A binding site that mixes greasy side chains with charged ones poses an awkward chemical problem. A binder has to cover the hydrophobic patches, yet every charge it hides from water needs a new partner. The site here, on a DUF732 domain-containing protein from Pseudomonadota, was of that kind, with phenylalanines, valines and methionines set among lysines, arginines and aspartates.

The target sequence: MTFKRRVKEVMSKGLWMKRVPQRRVRASVLALAAALSLPLHAADMGDTDAQYAAVATLGESNGIALQCKYLDLVREMKQAVVAHAPKERSFGMAFDDATNRAFLAFAHENATCPTHATLAQQVGERIEGVARAFAAQ

The starting design, a 70-residue minibinder: MKNPSGLLTNPEKGLKLFKEELKKAKSQKEKEMIFYLFLNALEFWTMYYGRPEEEYERILEEMFEIFESV

Co-folded model of the target and the binder:
């Protein structure tokens, strides 16, 4: 199978984020406890600093997911930034920079990929963190 | 490897950077990793700015052409 064909098959599942509008809000009651933990760690920053931190933290997970080819998780994280961040270049760059940095770091360290389930749980928590950071505006 | 943001903000600069990074790759595995990183950035910025699907597909085809040329 050629690389182009492999890529197109993989990308048809994740392209445009129309296929699976998976809501992470199933843990709205659970998120009460876990969400309070995550945002409380950022509570001392100004609203904009907390927003950048949340986006960058999500981008770190995205870099790992991309390296490990968990493209469903990559799609969910991109969708979350698109859904919650205002369309400022700086927020997009914060996400993209963190993705690039984590992707390269993970590759250079030859790190072992976490399981899909383990990363999916972290991703869910970090998506909720992004949602809360921008909801507090 | 440099941030692929140029691919998303200015496609021409992004494609130039993509080609430069591919030339630095020392293996097919590294070339493929670079492709996925830039593809992810292209998808994200297309979604983020609401760019037309036609523009995304055109840039993606250029990425494949560059990938095969290097």

All structures and binding outcomes here are computed predictions, with no laboratory measurements behind them.

The binder had four helices and made most of its contacts through the third, with support from the fourth and from the N-terminal region. A script chose substitutions, and each candidate was compared with the baseline, meaning the best design up to that point.

The first candidate carried P4A, in the binder's N-terminal loop, where the proline had rested against the target's N100. It was predicted to bind more tightly and became the baseline. The alanine only grazed the target's D96, while binder N3 and S5 lost side-chain hydrogen bonds to target D97 and D96, and binder T9 left target R89. These losses do not explain a gain, though removing the rigid proline may have let the loop settle more comfortably.

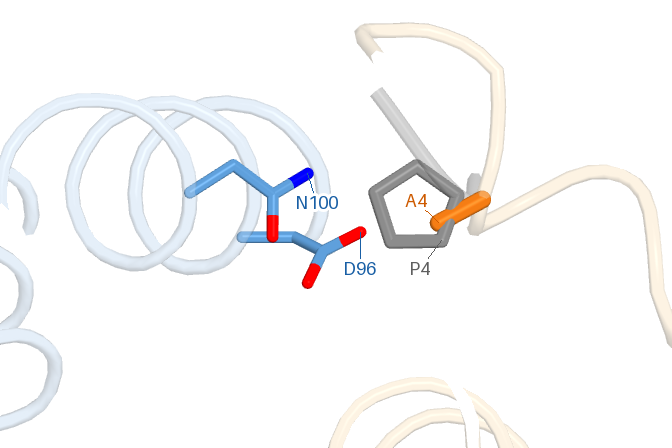
P4A near target D96 and N100, with the old side chain in gray, the new one in orange and target residues in blue. These views use one predicted model apiece and draw its polar contacts as dashes; a bond that most other predictions lack is treated as absent in the text.

Y49F removed the hydroxyl from a tyrosine at the end of the third helix that had only brushed the target's R89. The substitution was predicted to be neutral, and the baseline stayed. The phenylalanine did pack against R89, but that extra contact was apparently worth little, as was the hydroxyl.

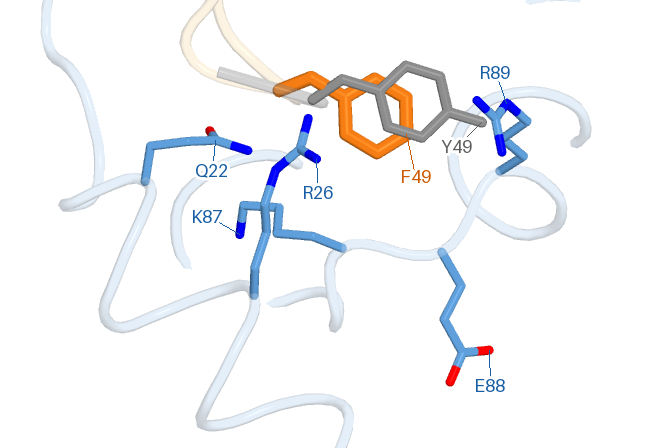
Y49F with target K87, E88 and R89.

Y36E + E43D altered two positions in the third helix. Binder Y36 had lain against target F3 and V7, while binder E43 had touched W16 and formed a salt bridge with K78. Computed binding went down, and the pair was dropped. E36 traded the hydrophobic contacts for a salt bridge to target K69. D43 kept both old partners and added packing and a backbone hydrogen bond with target M17, and binder T9 returned to R89. The contacts gave no clear reason for the decline, and this candidate alone could not assign it to either substitution.

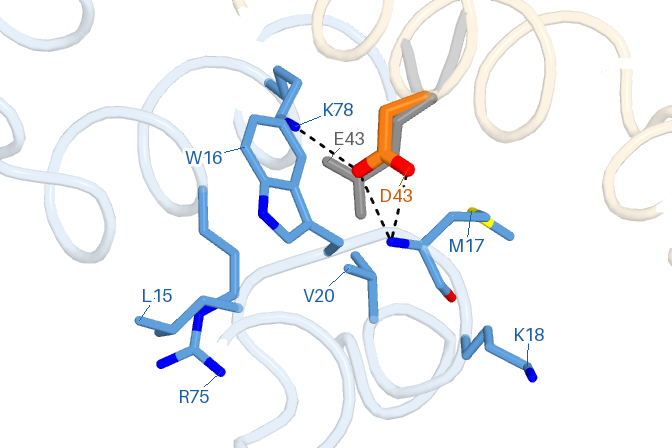
E43D with target W16, M17 and K78.

R51E reversed a charge in the loop between the third and fourth helices, where the arginine had made no lasting contact with the target. The candidate was predicted to bind more weakly and was set aside. The glutamate found no steady partner either, so the contacts leave this unexplained. One possibility is that the arginine had helped balance the binder's own acidic run of E53, E54 and E55.

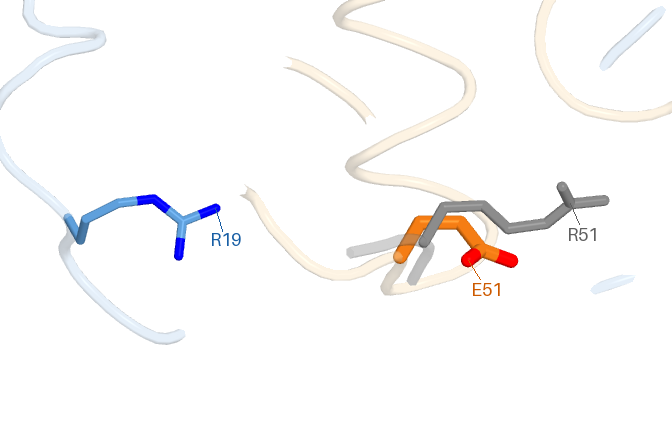
R51E with target R19.

M33S + R51D combined an aspartate at that same loop position with a shorter side chain in the third helix, where the methionine had packed against target F103. The pair was predicted to be deleterious and was not kept. S33 still touched F103 and D51 had no steady partner. Elsewhere, binder S5 gained a backbone hydrogen bond to target D96, and binder E43 reached target M17. Since an acid at 51 had already scored poorly in the predictions, the serine could not be blamed with any confidence.

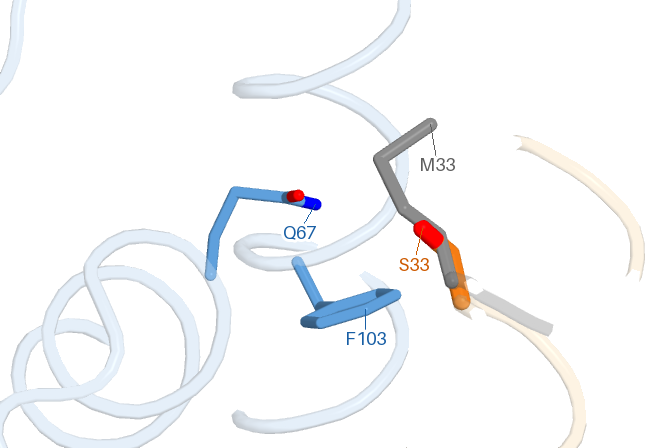
M33S with target Q67 and F103.

Next came T9E + N40S. The threonine, in the first helix, had no steady target contact in the baseline. The asparagine, midway along the third helix, had touched target L66 and hydrogen bonded to K78. Computed binding went up, and both substitutions entered the baseline. E9 formed a salt bridge with target R89. S40 kept the asparagine's contacts and added a hydrogen bond to K78 involving the backbone, while binder N3 came to lie against target M93. A new charge pair and a snugger polar fit are both plausible causes, but neither substitution was tested alone.

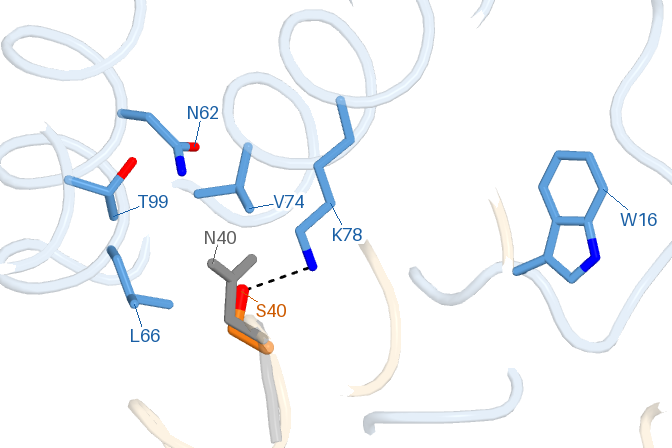
N40S with target W16, L66, V74 and K78.

L37A trimmed a third-helix leucine that had leaned on target F103. This was predicted to be damaging, so the leucine stayed. The alanine still reached F103, and binder M1, E9 and Y36 picked up packing with target F103, R89 and W16, respectively, although binder L39 lost target M11. A methyl group probably covered the aromatic ring too thinly for those scattered gains to compensate.

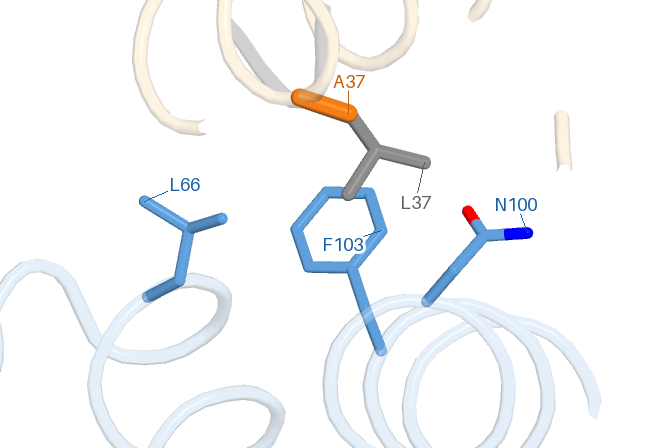
L37A with target L66, N100 and F103.

Y48L replaced a well-connected residue near the end of the third helix. The tyrosine had packed against target V81, V82, K87, E88 and G92 and hydrogen bonded to the backbone of P86, E88 and G92. Computed binding hardly moved, and the baseline was unchanged. The leucine kept only the packing with V82 and K87. Hydrogen bonds at an interface must repay the cost of shedding water, so the tyrosine's may have brought little net benefit.

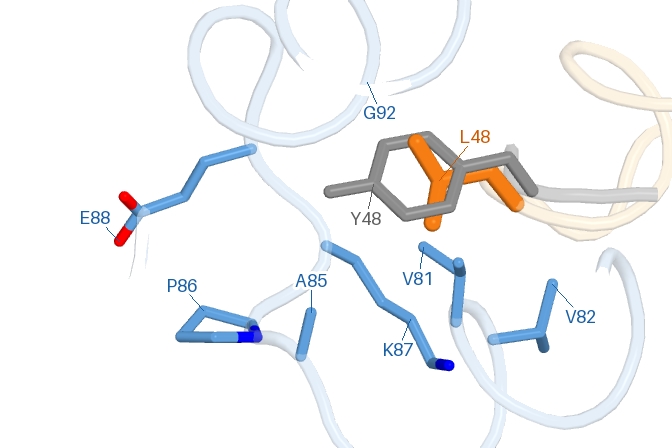
Y48L with target V81, V82, P86, K87, E88 and G92.

M33F put an aromatic ring in place of the methionine that had rested on target F103. The resulting design was predicted to bind more weakly and went no further. The ring touched Q67 and K69 as well as F103, while binder N3 lost its contact with target M93. A rigid ring beside two polar residues may have fitted less well than the flexible methionine, despite touching more of the target.

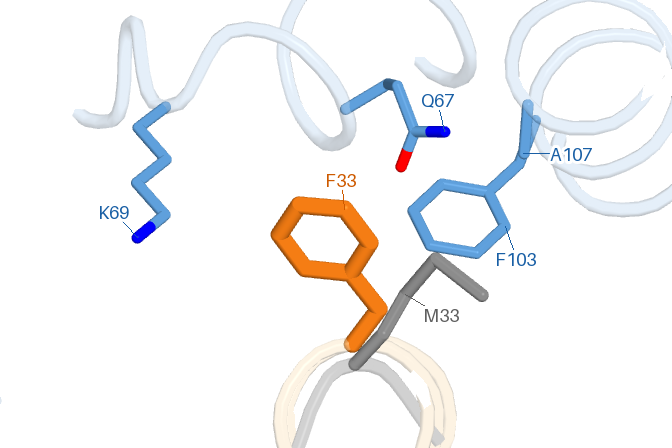
M33F with target Q67, K69, F103 and A107.

F67Y added a hydroxyl to a ring near the end of the fourth helix, which had packed against target F3. The substitution was predicted to be tolerated, without displacing the baseline. Tyrosine made the same contact, and its hydroxyl gained no target partner.

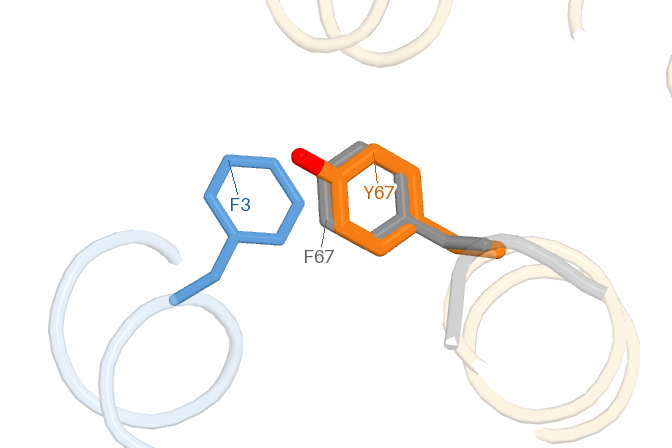
F67Y with target F3.

F67W then enlarged the same phenylalanine, whose only partner had been target F3. There was no appreciable change in computed binding, and phenylalanine was retained. Tryptophan also lay against F3 and reached nothing new. This edge of the interface seemed indifferent to which aromatic ring it was offered.

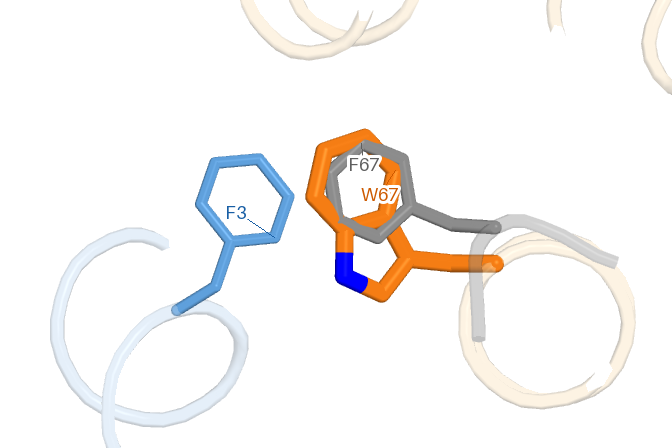
F67W with target F3.

A41L introduced a branched hydrocarbon into the third helix, where the alanine had just skimmed target D96. Computed binding went down sharply, and the candidate was discarded. The leucine pressed against D96, while binder S5 lost a hydrogen bond to target R89 and binder Y48 lost one to the backbone of G92. The likely trouble was a greasy group screening a carboxylate from water with no polar partner to offer, perhaps also nudging nearby contacts out of place.

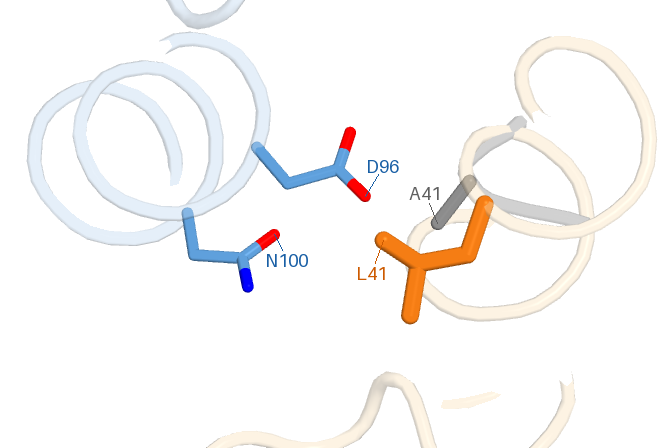
A41L with target D96 and N100.

S40V exchanged a small polar side chain for a small hydrophobic one. The serine had touched target L66 and hydrogen bonded to K78. The change was predicted to be deleterious, and serine remained. Valine held on to L66 but made no hydrogen bonds to K78. Binder M33 gained target L104, whereas binder L39 lost M11 and binder E61 lost its salt bridge to K8. Serine and asparagine could both engage the lysine, which suggests that polarity mattered here.

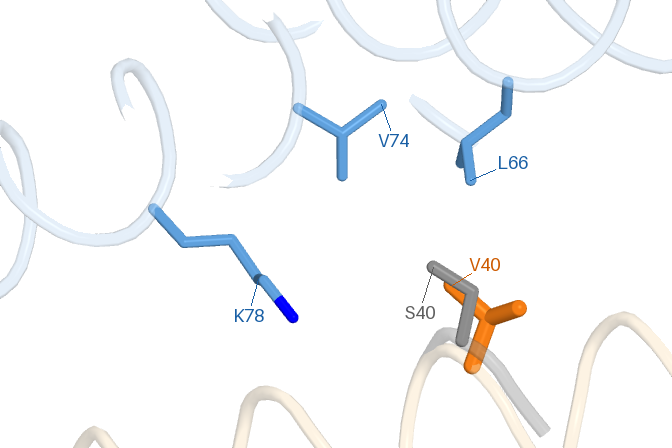
S40V with target L66, V74 and K78.

F44M swapped a ring for a flexible chain in the third helix. The phenylalanine had sat among target K78, V81, G92 and F95. This candidate was predicted to bind far more weakly and was rejected. Methionine reached K78 and F95 but not V81 or G92, and binder N3 and M47 lost contact with target M93 and Q79. It probably left part of the pocket empty, lacking the breadth of the ring.

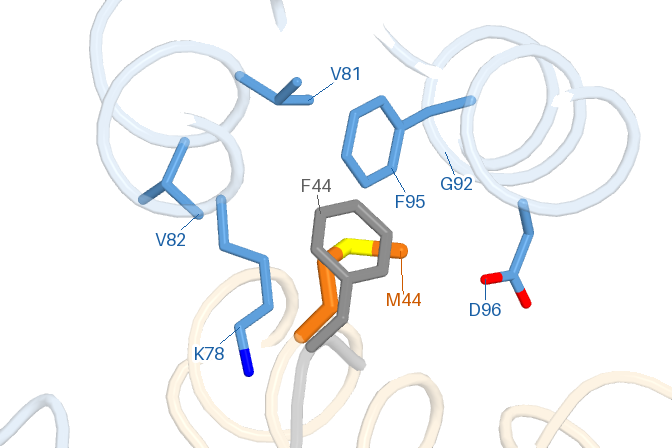
F44M with target K78, V81, G92 and F95.

Y36E returned, this time on its own, replacing the tyrosine that had covered target F3 and V7. It was predicted to be advantageous and joined the baseline. The glutamate kept contact with F3 and formed a salt bridge with K69. Binder L39 moved from target M11 to W16, S40 also met W16, and E43 gained a hydrogen bond to the backbone of M17. Pairing the lysine plausibly outweighed the lost contact with V7. This made E43D the likelier culprit in the earlier pair, although the baseline had changed in between.

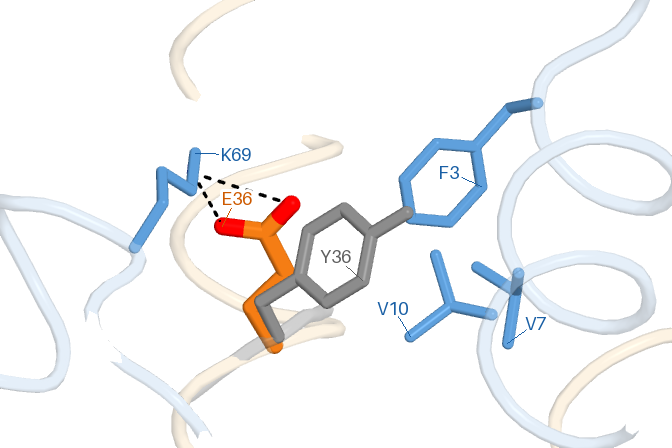
Y36E with target F3, V7, V10 and K69.

A41E placed an acid where the alanine had barely reached target D96. The prediction was neutral, so alanine stayed. The glutamate packed against D96, bringing like charges close together, but it also hydrogen bonded to target N100, and the two effects may have cancelled. Since a side chain this long was accepted, size alone seems unlikely to explain the leucine result at this position.

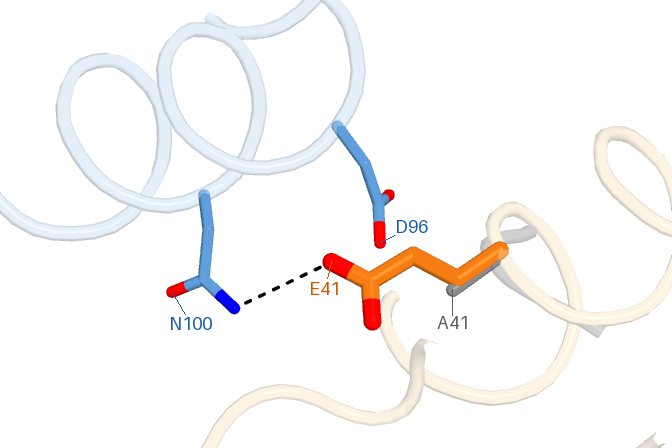
A41E with target D96 and N100.

F44L offered a branched aliphatic side chain to the pocket where phenylalanine had contacted target K78, V81, G92 and F95. It was predicted to be severely damaging and was not adopted. Like methionine, leucine kept K78 and F95 and missed V81 and G92. Binder Y56 gained target M11, but M33 lost A107, W45 lost its packing on D96, and E43 lost its hydrogen bond to M17. Hydrophobicity alone was apparently not enough to fill a pocket suited to a broad, flat ring.

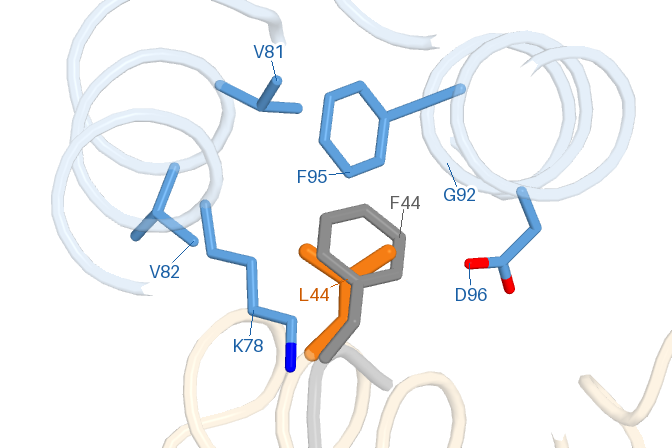
F44L with target K78, V81, G92 and F95.

E53Q neutralized a glutamate at the start of the fourth helix. It had packed against target K18 and R19, making both a salt bridge and a backbone hydrogen bond with R19. Computed binding stayed about level, and the baseline stood. Glutamine gave up the salt bridge but still touched R19 and hydrogen bonded to the backbone of K18, while binder L39 regained target M11. A charge pair on this target loop may have been worth no more than the neutral contacts that replaced it.

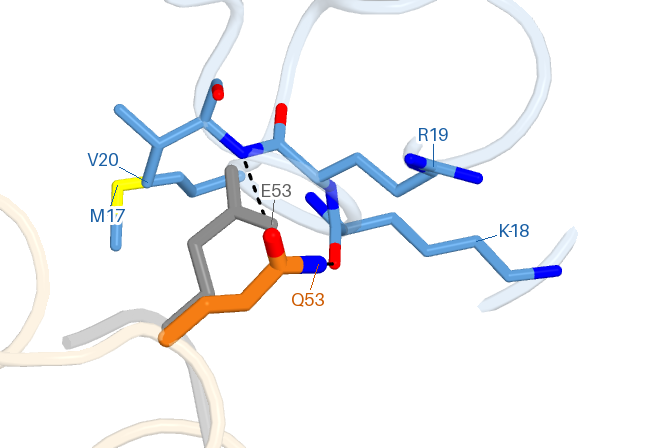
E53Q with target M17, K18, R19 and V20.

The best design overall carried P4A + T9E + Y36E + N40S. It was predicted to bind far more tightly than the starting design, and its interface was modelled with confidence.

Its sequence: MKNASGLLENPEKGLKLFKEELKKAKSQKEKEMIFELFLSALEFWTMYYGRPEEEYERILEEMFEIFESV

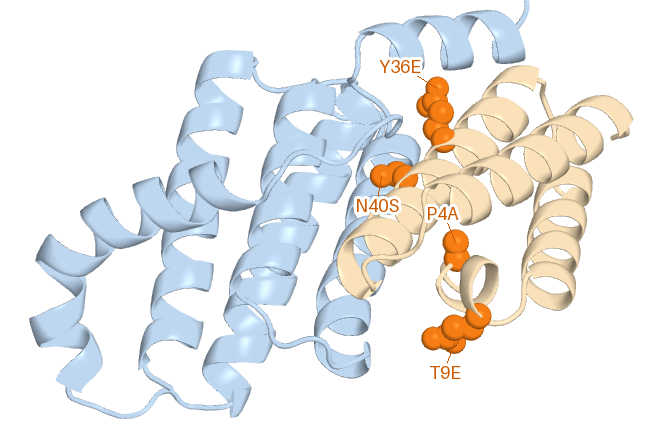
The final complex, with the target in pale blue, the binder in pale orange and the side chains that differ from the start as orange spheres.

For this target, the predictions favored a binder anchored by its third helix. The clearest requirement was phenylalanine at binder position 44, filling the pocket formed by target K78, V81, G92 and F95. Leucine at 37 and methionine at 33 were the preferred cover for target F103. Around these, the favored side chains gave the target's basic residues polar partners: glutamate at 36 for K69, serine at 40 and glutamate at 43 for K78, and glutamate at 9 for R89, though the benefits of E9 and S40 were only seen together. Alanine was preferred to proline at 4. Positions 48, 49, 53 and 67 accepted the alternatives tried, without gain.

The predictions argued against methionine or leucine at 44, a greasy side chain at 41 beside target D96, valine at 40, alanine at 37, phenylalanine at 33 and an acid at 51. They rewarded a filled pocket and well-placed polar partners more reliably than extra contacts.